An aspartate in a loop, followed directly by a leucine, an isoleucine and a methionine, marked this site on an aspartyl protease from Flavobacteriaceae. The binder was a nanobody. All structures and outcomes described here were computed, and none was measured.

Target sequence: MSDKEIEIRLDLKIDEHGFFYTNMDISKNDLSKTAYNCKVIIDTGASTSLIKPHLAENINIIRYGETNISNPLSLERERTNAYEVNLSNDLIMIPKLKCIEMKDLLYPADFLIGINVIKHYDFHWDSLNKNAYMVFRNKNHDV

Starting nanobody: QVQLQESGGGLVQAGGSLRLSCAASGNTLGILVLGWYRQAPGKEREFVAAISYFGTPTYADSVKGRFTISRDNAKNTVYLQMNSLKPEDTAVYYCASLSRRYWGQGTQVTVSS

Modelled complex:
């Protein structure tokens, strides 16, 4: 049993629209293709994580039906472009992060981390000091 | 300043094993994810493996099942255990921060048939 809880603090910035964000590289899980220094928003209002479609085209293979609604009893098939990506910087690495394409191109970001990821970490906002950060610990699943 | 120093390269027969080490020194507080890249003659530098501070690894598909990355945080050292080596694994292996801001000098691995 580890007797020491190690914490890694990822500081977040606040953009002109009020979104919490940081910059990270976004890559295929084997890192064969990487988009560097992408703007990544942290959004507790999103149930899933989202990737800008143009970025997704350049990084990873499109997957269908993994975590999305299938329509086995209908003549119509609905496909949702879904991906697994690696998000990283020099502090942390989040491999095999599941995301889908952004449908709304008005987001001022390349990537949006939703509840599917946030729920595994501590999120802190100090309104007096305008200071936000996420905390990653040894016992989190994917860091 | 951050310094990355590789060691453990050499000449080995196909099917053999080598263990590479990367010792990090200097101001390493902001550099917690480390990895290995390699460059064979006439090819672009390619990702091999990376490991988070907590020991979560990521591998290139070409080395999965044969290579194992690990770390000892007390020593600020990352290791690459390379098993079942093939001639196509011949390359200079570089330790690097995952942002690719810091690189070691490289260590040669040569796999003979």
């Amino acid at each position: 049993m580890s007797d020491k809880e190690i914490e890694i603090r990822l500081d977040l910035k606040i953009d002109e629209h009020g979104f919490f964000y940081t910059n990270m590289d976004i890559s295929k899980n084997d890192l064969s293709k990487t988009a560097y220094n992408c703007k990544v928003i942290i959004d507790t209002g999103a149930s899933t994580s989202l990737i800008k479609p143009h970025l997704a085209e350049n990084i990873n293979i499109i997957r269908y039906g993994e975590t999305n609604i299938s329509n086995p009893l209908s003549l119509e098939r609905e496909r949702t472009n879904a991906y697994e990506v690696n998000l990283s910087n020099d502090l942390i690495m989040i491999p095999k992060l599941k995301c889908i394409e952004m449908k709304d191109l008005l987001y001022p970001a390349d990537f949006l981390i939703g509840i599917n990821v946030i729920k595994h970490y501590d999120f802190h906002w100090d309104s007096l000091n305008k200071n936000a950060y996420m905390v990653f610990r040894n016992k989190n699943h994917d860091v | 300043q951050v310094q990355l120093q590789e060691s453990g390269g050499g000449l080995v027969q196909a099917g053999g094993s080598l263990r590479l080490s990367c010792a990090a020194s200097g101001n390493t507080l902001g550099i917690l994810v480390l990895g290995w890249y390699r460059q064979a003659p006439g090819k672009e530098r390619e990702f091999v493996a990376a490991i988070s501070y907590f020991g979560t690894p990521t591998y290139a598909d070409s080395v999965k099942g044969r290579f194992t990355i690990s770390r000892d945080n007390a020593k600020n050292t990352v290791y690459l255990q390379m098993n079942s080596l093939k001639p196509e694994d011949t390359a200079v292996y570089y330790c690097a921060s995952l942002s690719r801001r810091y690189w070691g000098q490289g260590t040669q691995v040569t796999v003979s048939s």

Residues are numbered sequentially along each chain, not by an antibody scheme. That aspartate, Asp90, initially formed hydrogen bonds with the nanobody's CDR1 and CDR3. CDR2 lay against target Met93 and a hydrophobic patch comprising Ile6, Ile8 and Phe136. Every change was made in the nanobody, on the best sequence so far, called the working design.

The first mutant was Phe54Leu+Thr58Val, in CDR2. Phe54 had rested against target Ile6, Ile8, Phe136, Arg137, Asn138 and Val143, and Thr58 against Met93. The mutant scored below the starting design. It could not be placed reliably on the target, leaving the cause unresolved.

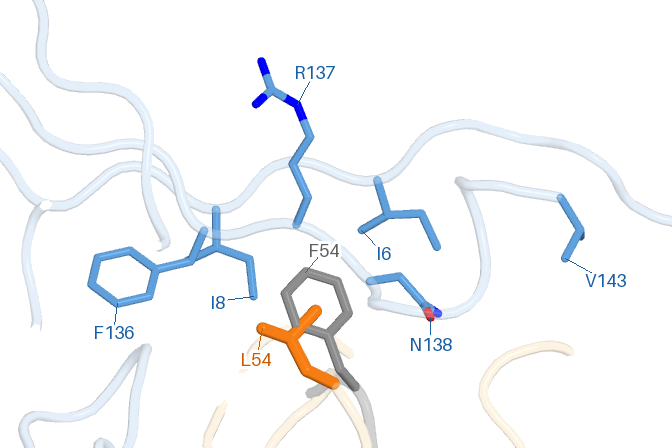
Phe54Leu, with the old side chain gray, the new one orange, and target residues including Ile6, Ile8 and Phe136 blue. Here and below, any dashes link polar atoms that lie close in one sampled model; the text goes by what most predictions agree on, which may be fewer bonds.

Ile51Asn+Phe54Gly removed the same ring and replaced a CDR2 isoleucine that only grazed target Met93. Predicted affinity was far lower, with no dependable model of the complex. Glycine may have left the hydrophobic patch uncovered, or asparagine may have unsettled the loop.

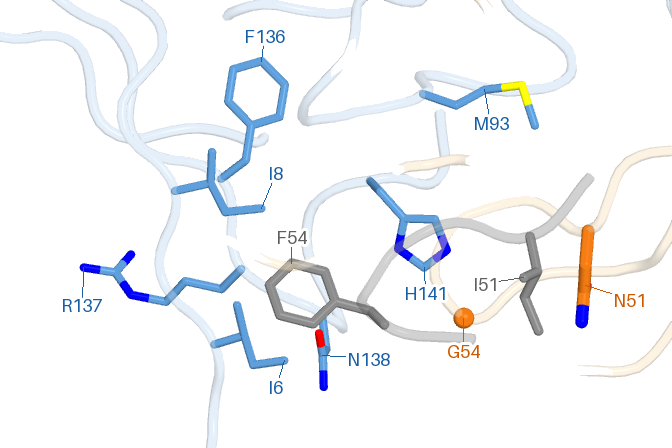
Phe54Gly and Ile51Asn, with target residues including Ile6, Ile8, Met93 and Phe136.

Thr28Asp+Phe54Leu paired leucine on that patch with a new charge in CDR1, where Thr28 had made no lasting contact with the target. Predicted binding was greatly reduced. No trustworthy complex emerged to show which change was responsible.

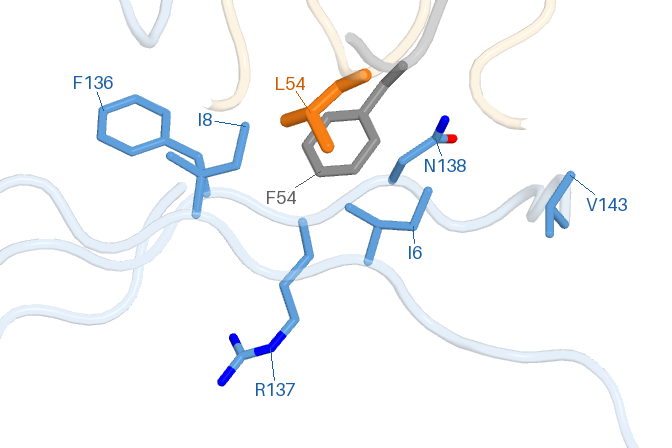
Phe54Leu beside target Ile6, Ile8, Phe136, Arg137, Asn138 and Val143.

Ile51Tyr altered only the isoleucine at the fringe of target Met93. This change was predicted to diminish binding sharply, and the nanobody's placement became uncertain. Since Ile51 had hardly met the target, its role was probably to support CDR2, in a space unsuited to a bulky ring.

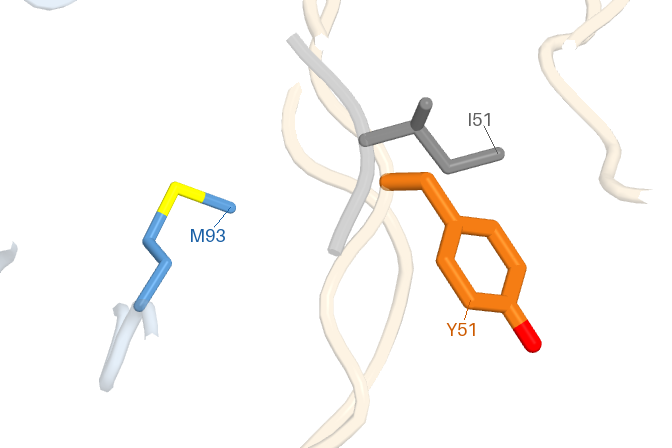
Ile51Tyr near target Met93.

Gly30Leu+Ala50Leu+Tyr59Glu changed residues with only glancing contacts: Gly30 in CDR1 with target Asp90 and Leu91, and, in CDR2, Ala50 with Met93 and Tyr59 with Asn29 and Asp30. The mutant scored far below the working design and gave no reliable complex. The leucines may have crowded tight spaces, or the glutamate may have repelled target Asp30.

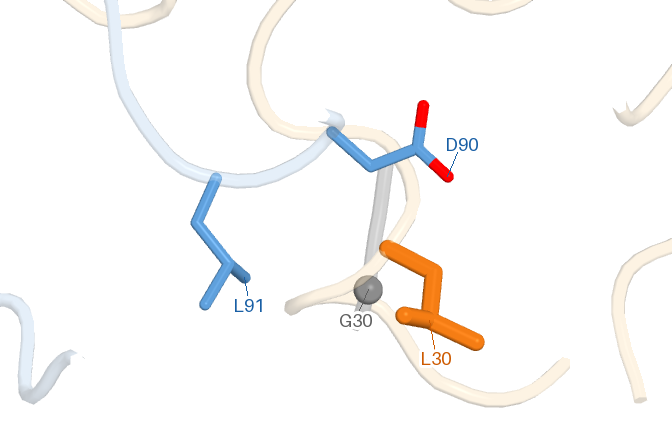
Gly30Leu near target Asp90 and Leu91.

Leu32Met+Phe54Tyr+Tyr59Ile revisited two CDR2 positions and added Leu32 in CDR1, which had touched target Ile8 and Leu91 and shared a backbone hydrogen bond with Asp90. It was predicted to bind much worse. Although the changes at 32 and 54 were chemically modest, no convincing arrangement remained to explain the loss.

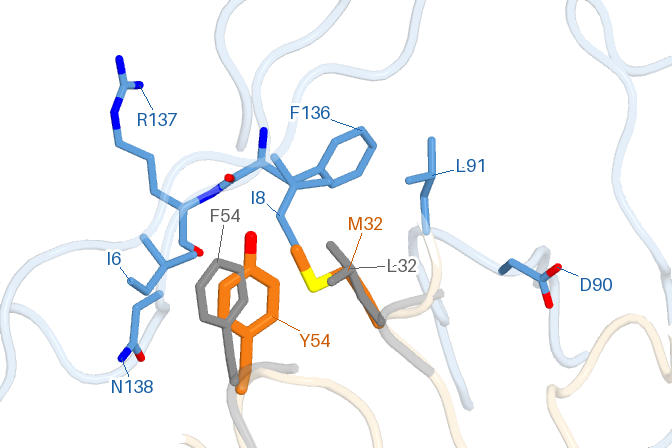
Phe54Tyr and Leu32Met, with target residues including Ile8, Asp90, Leu91 and Phe136.

Tyr53Leu replaced a CDR2 ring that had lain against target Ile6 and Ile8. Predicted affinity was far lower, and the complex could not be modelled with confidence. Leucine is hydrophobic too, so the position likely needed tyrosine's flat surface, reach or hydroxyl.

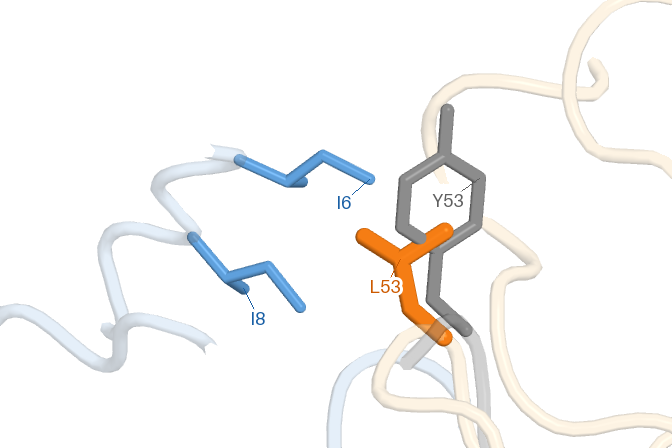
Tyr53Leu beside target Ile6 and Ile8.

Ile31Arg+Val33Ile+Thr58Val was also made on the starting sequence. In CDR1, Ile31 had merely brushed target Asp90, while Val33 had contacted Asp90 through Met93 and hydrogen-bonded to Asp90, backbone to backbone. Thr58 had touched target Met93. The mutant scored above the start and became the working design.

Arg31 now lay along target Ile6 and Ile8 and hydrogen-bonded to the Glu7 backbone, a fitting use of a long aliphatic chain with a polar tip. Ile33 kept the valine's contacts, and Val58 reached target Leu31 as well as Met93. Binder Leu32 lost its earlier contacts and instead leaned on target Asp90, which gained a hydrogen bond from Ser97, while binder Asp61 came against target Asp30. The new packing plausibly helped, though no single change could be credited.

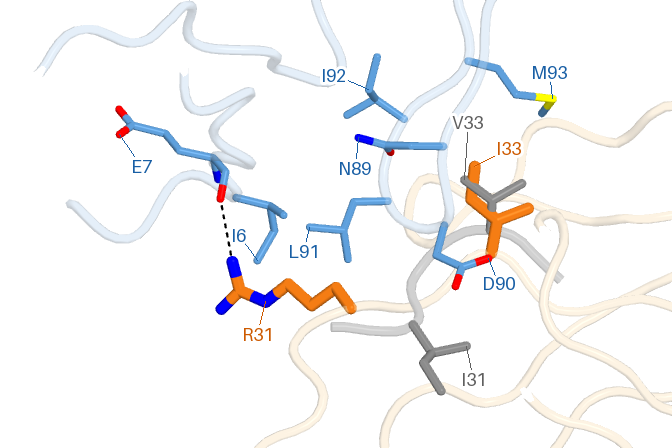
Val33Ile and Ile31Arg, with target residues including Ile6, Glu7, Asp90 and Met93.

Ser52Asp changed a CDR2 serine that, in the new working design, only skimmed target Met93. Predicted binding was improved, and the change was carried forward. Asp52 sat more fully against Met93, and this closer fit may have helped. No salt bridge appeared, so the contacts did not establish a role for the charge.

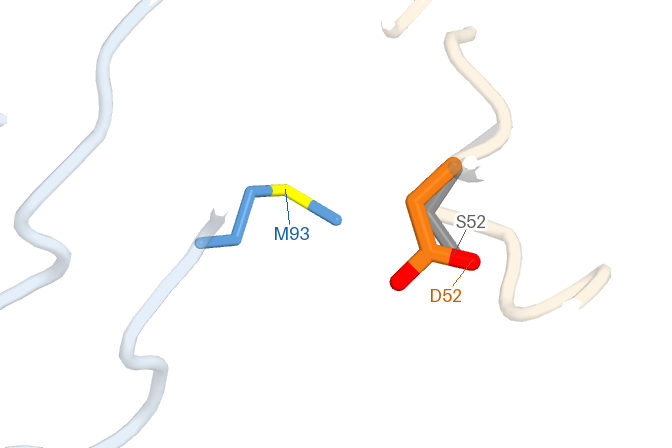
Ser52Asp beside target Met93.

Tyr59Val+Arg100Tyr replaced a tyrosine at the edge of target Asp30 and a CDR3 arginine resting on target Tyr36. The pair was predicted to bind worse than the working design. Tyr100 still met Tyr36, Val59 had no persistent contact, and Val58 gained one with target Asp30. However, binder Ser97 and Leu98 lost their hydrogen bonds to Asp90, and Leu98 left target Leu31, suggesting that CDR3 had shifted unfavorably.

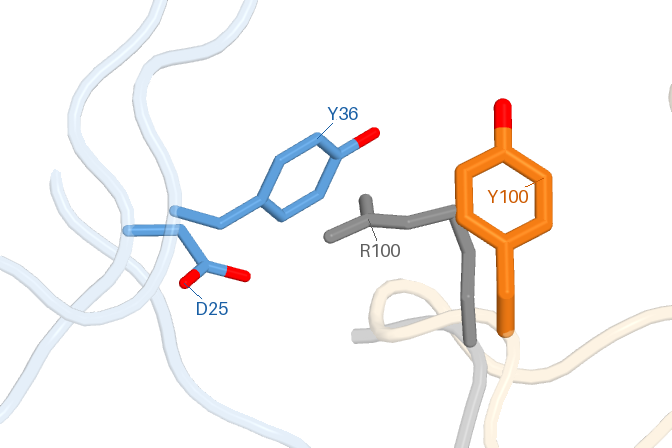
Arg100Tyr with target Asp25 and Tyr36.

Val58Gln+Leu98Tyr altered two residues that had both covered target Leu31 and Met93. The backbone of Leu98, in CDR3, had also bonded to Asp90. The mutant scored far below the working design. Both new residues hydrogen-bonded to target Asn86 and still touched Met93, and Tyr98 also met Leu31 and Ser88. Yet Gln58 lost target Leu31, and positions 97 and 98 lost their bonds to Asp90. The new polar contacts apparently did not compensate for disturbing a compact hydrophobic fit.

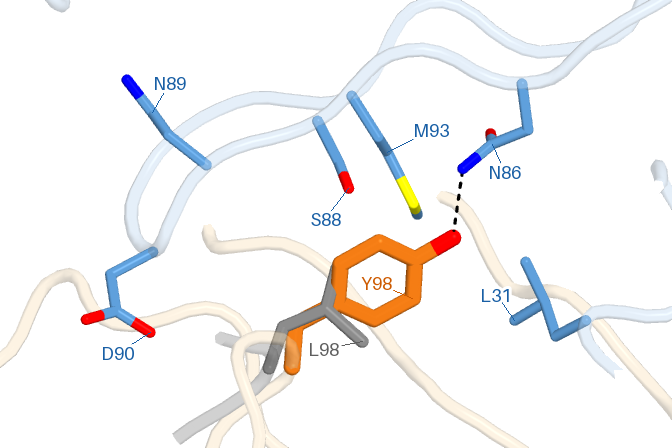
Leu98Tyr, with target residues including Leu31, Asn86, Asp90 and Met93.

Ser99Tyr+Arg100Phe+Tyr102Arg lay wholly in CDR3. Ser99 had hydrogen-bonded to target Asp90 through both backbone and side chain, Arg100 had touched Tyr36, and Tyr102 had scarcely reached Asp90. Predicted binding was greatly reduced, with no credible placement on the target. Losing the small serine next to Asp90 was one possible cause.

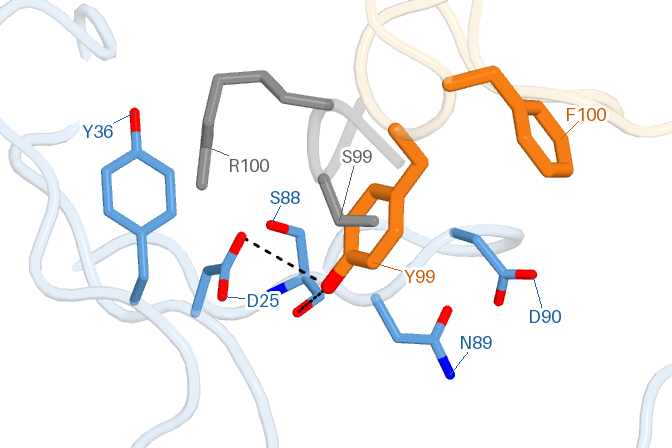
Ser99Tyr and Arg100Phe, with target residues including Asp25, Tyr36 and Asp90.

Arg31Leu+Phe54Asp replaced the arginine that met target Ile8 and the Glu7 backbone, together with the ring on the hydrophobic patch. Predicted affinity was much lower. Leu31 of the binder touched only target Ile6, Asp54 just grazed Lys139, and Leu98 lost contact with target Leu31. A carboxylate was probably a poor match for the patch, and leucine's side chain could not supply the arginine's hydrogen bond.

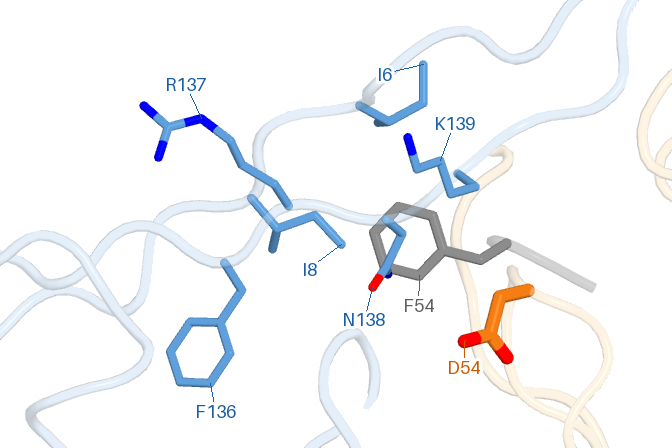
Phe54Asp, with target residues including Ile6, Ile8, Phe136 and Lys139.

Ile33Glu+Phe54Thr+Tyr102Met changed the isoleucine lying along target Asp90 through Met93, the ring on the patch, and the tyrosine bordering Asp90. This mutant was predicted to bind far worse and yielded no dependable complex. Glutamate would have brought negative charge among hydrophobic residues and next to Asp90, while threonine may have been too small and polar for the patch.

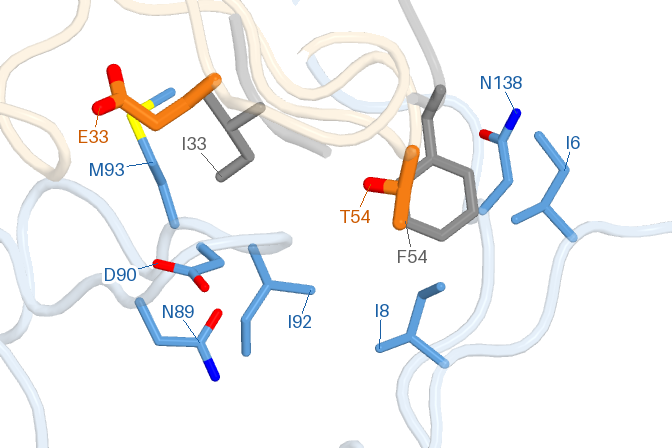
Phe54Thr and Ile33Glu, with target residues including Ile6, Ile8, Asp90 and Met93.

Phe54Leu+Pro57Thr again replaced the ring on the patch, along with a CDR2 proline that had no stable target contact. The pair was predicted to boost binding, and both changes entered the working design. Leu54 retained target Ile6, Ile8, Phe136, Arg137 and Asn138, while Thr57 only brushed Met93. Binder Ala50 now pressed on Met93, and Asp52 met target Ile92 and hydrogen-bonded to the Met93 backbone, although residues 97 to 99 lost hydrogen bonds to Asp90.

Removing proline may have let CDR2 settle closer, but that change was never tested alone. Phe54Leu had also appeared in two lower-scoring mutants, so whether leucine was acceptable seemed to depend on the surrounding sequence.

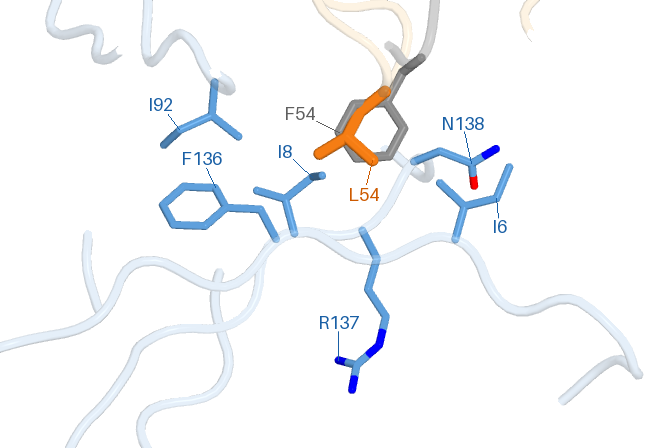
Phe54Leu, with target residues including Ile6, Ile8, Ile92 and Phe136.

The best design overall carried Ile31Arg+Val33Ile+Ser52Asp+Phe54Leu+Pro57Thr+Thr58Val. It scored far above the start, and its interface was modelled with confidence.

Final nanobody: QVQLQESGGGLVQAGGSLRLSCAASGNTLGRLILGWYRQAPGKEREFVAAIDYLGTTVYADSVKGRFTISRDNAKNTVYLQMNSLKPEDTAVYYCASLSRRYWGQGTQVTVSS

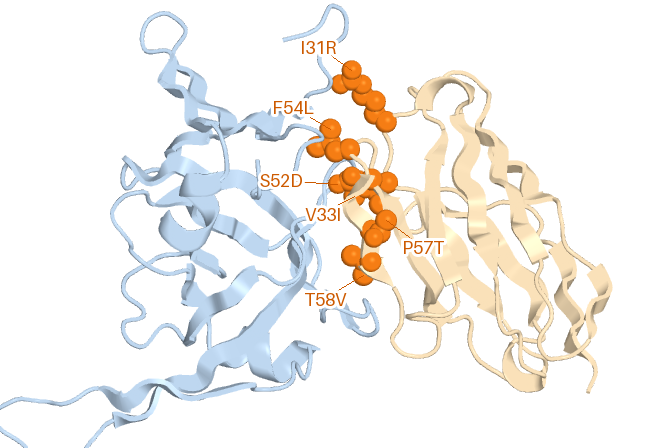
The whole final complex, with the target pale blue, the binder pale orange, and side chains differing from the start as orange spheres.

The predictions favored hydrophobic cover of this target, supported by hydrogen bonds to its backbone. Around target Ile6, Ile8 and Phe136, that meant tyrosine at binder position 53, phenylalanine or, in a suitable background, leucine at 54, and arginine at 31 reaching the Glu7 backbone. Along target Asp90 to Met93, it meant a branched hydrophobic residue at 33 and aspartate at 52, the only individually demonstrated gain. Valine at 58 and leucine at 98 suited target Leu31 and Met93.

The predictions disfavored tyrosine at binder position 51 and leucine at 53. Less certainly, because the changes came in combinations, they argued against glycine, threonine or aspartate at 54, glutamate at 33, glutamine at 58, and aromatic rings at 98 to 100.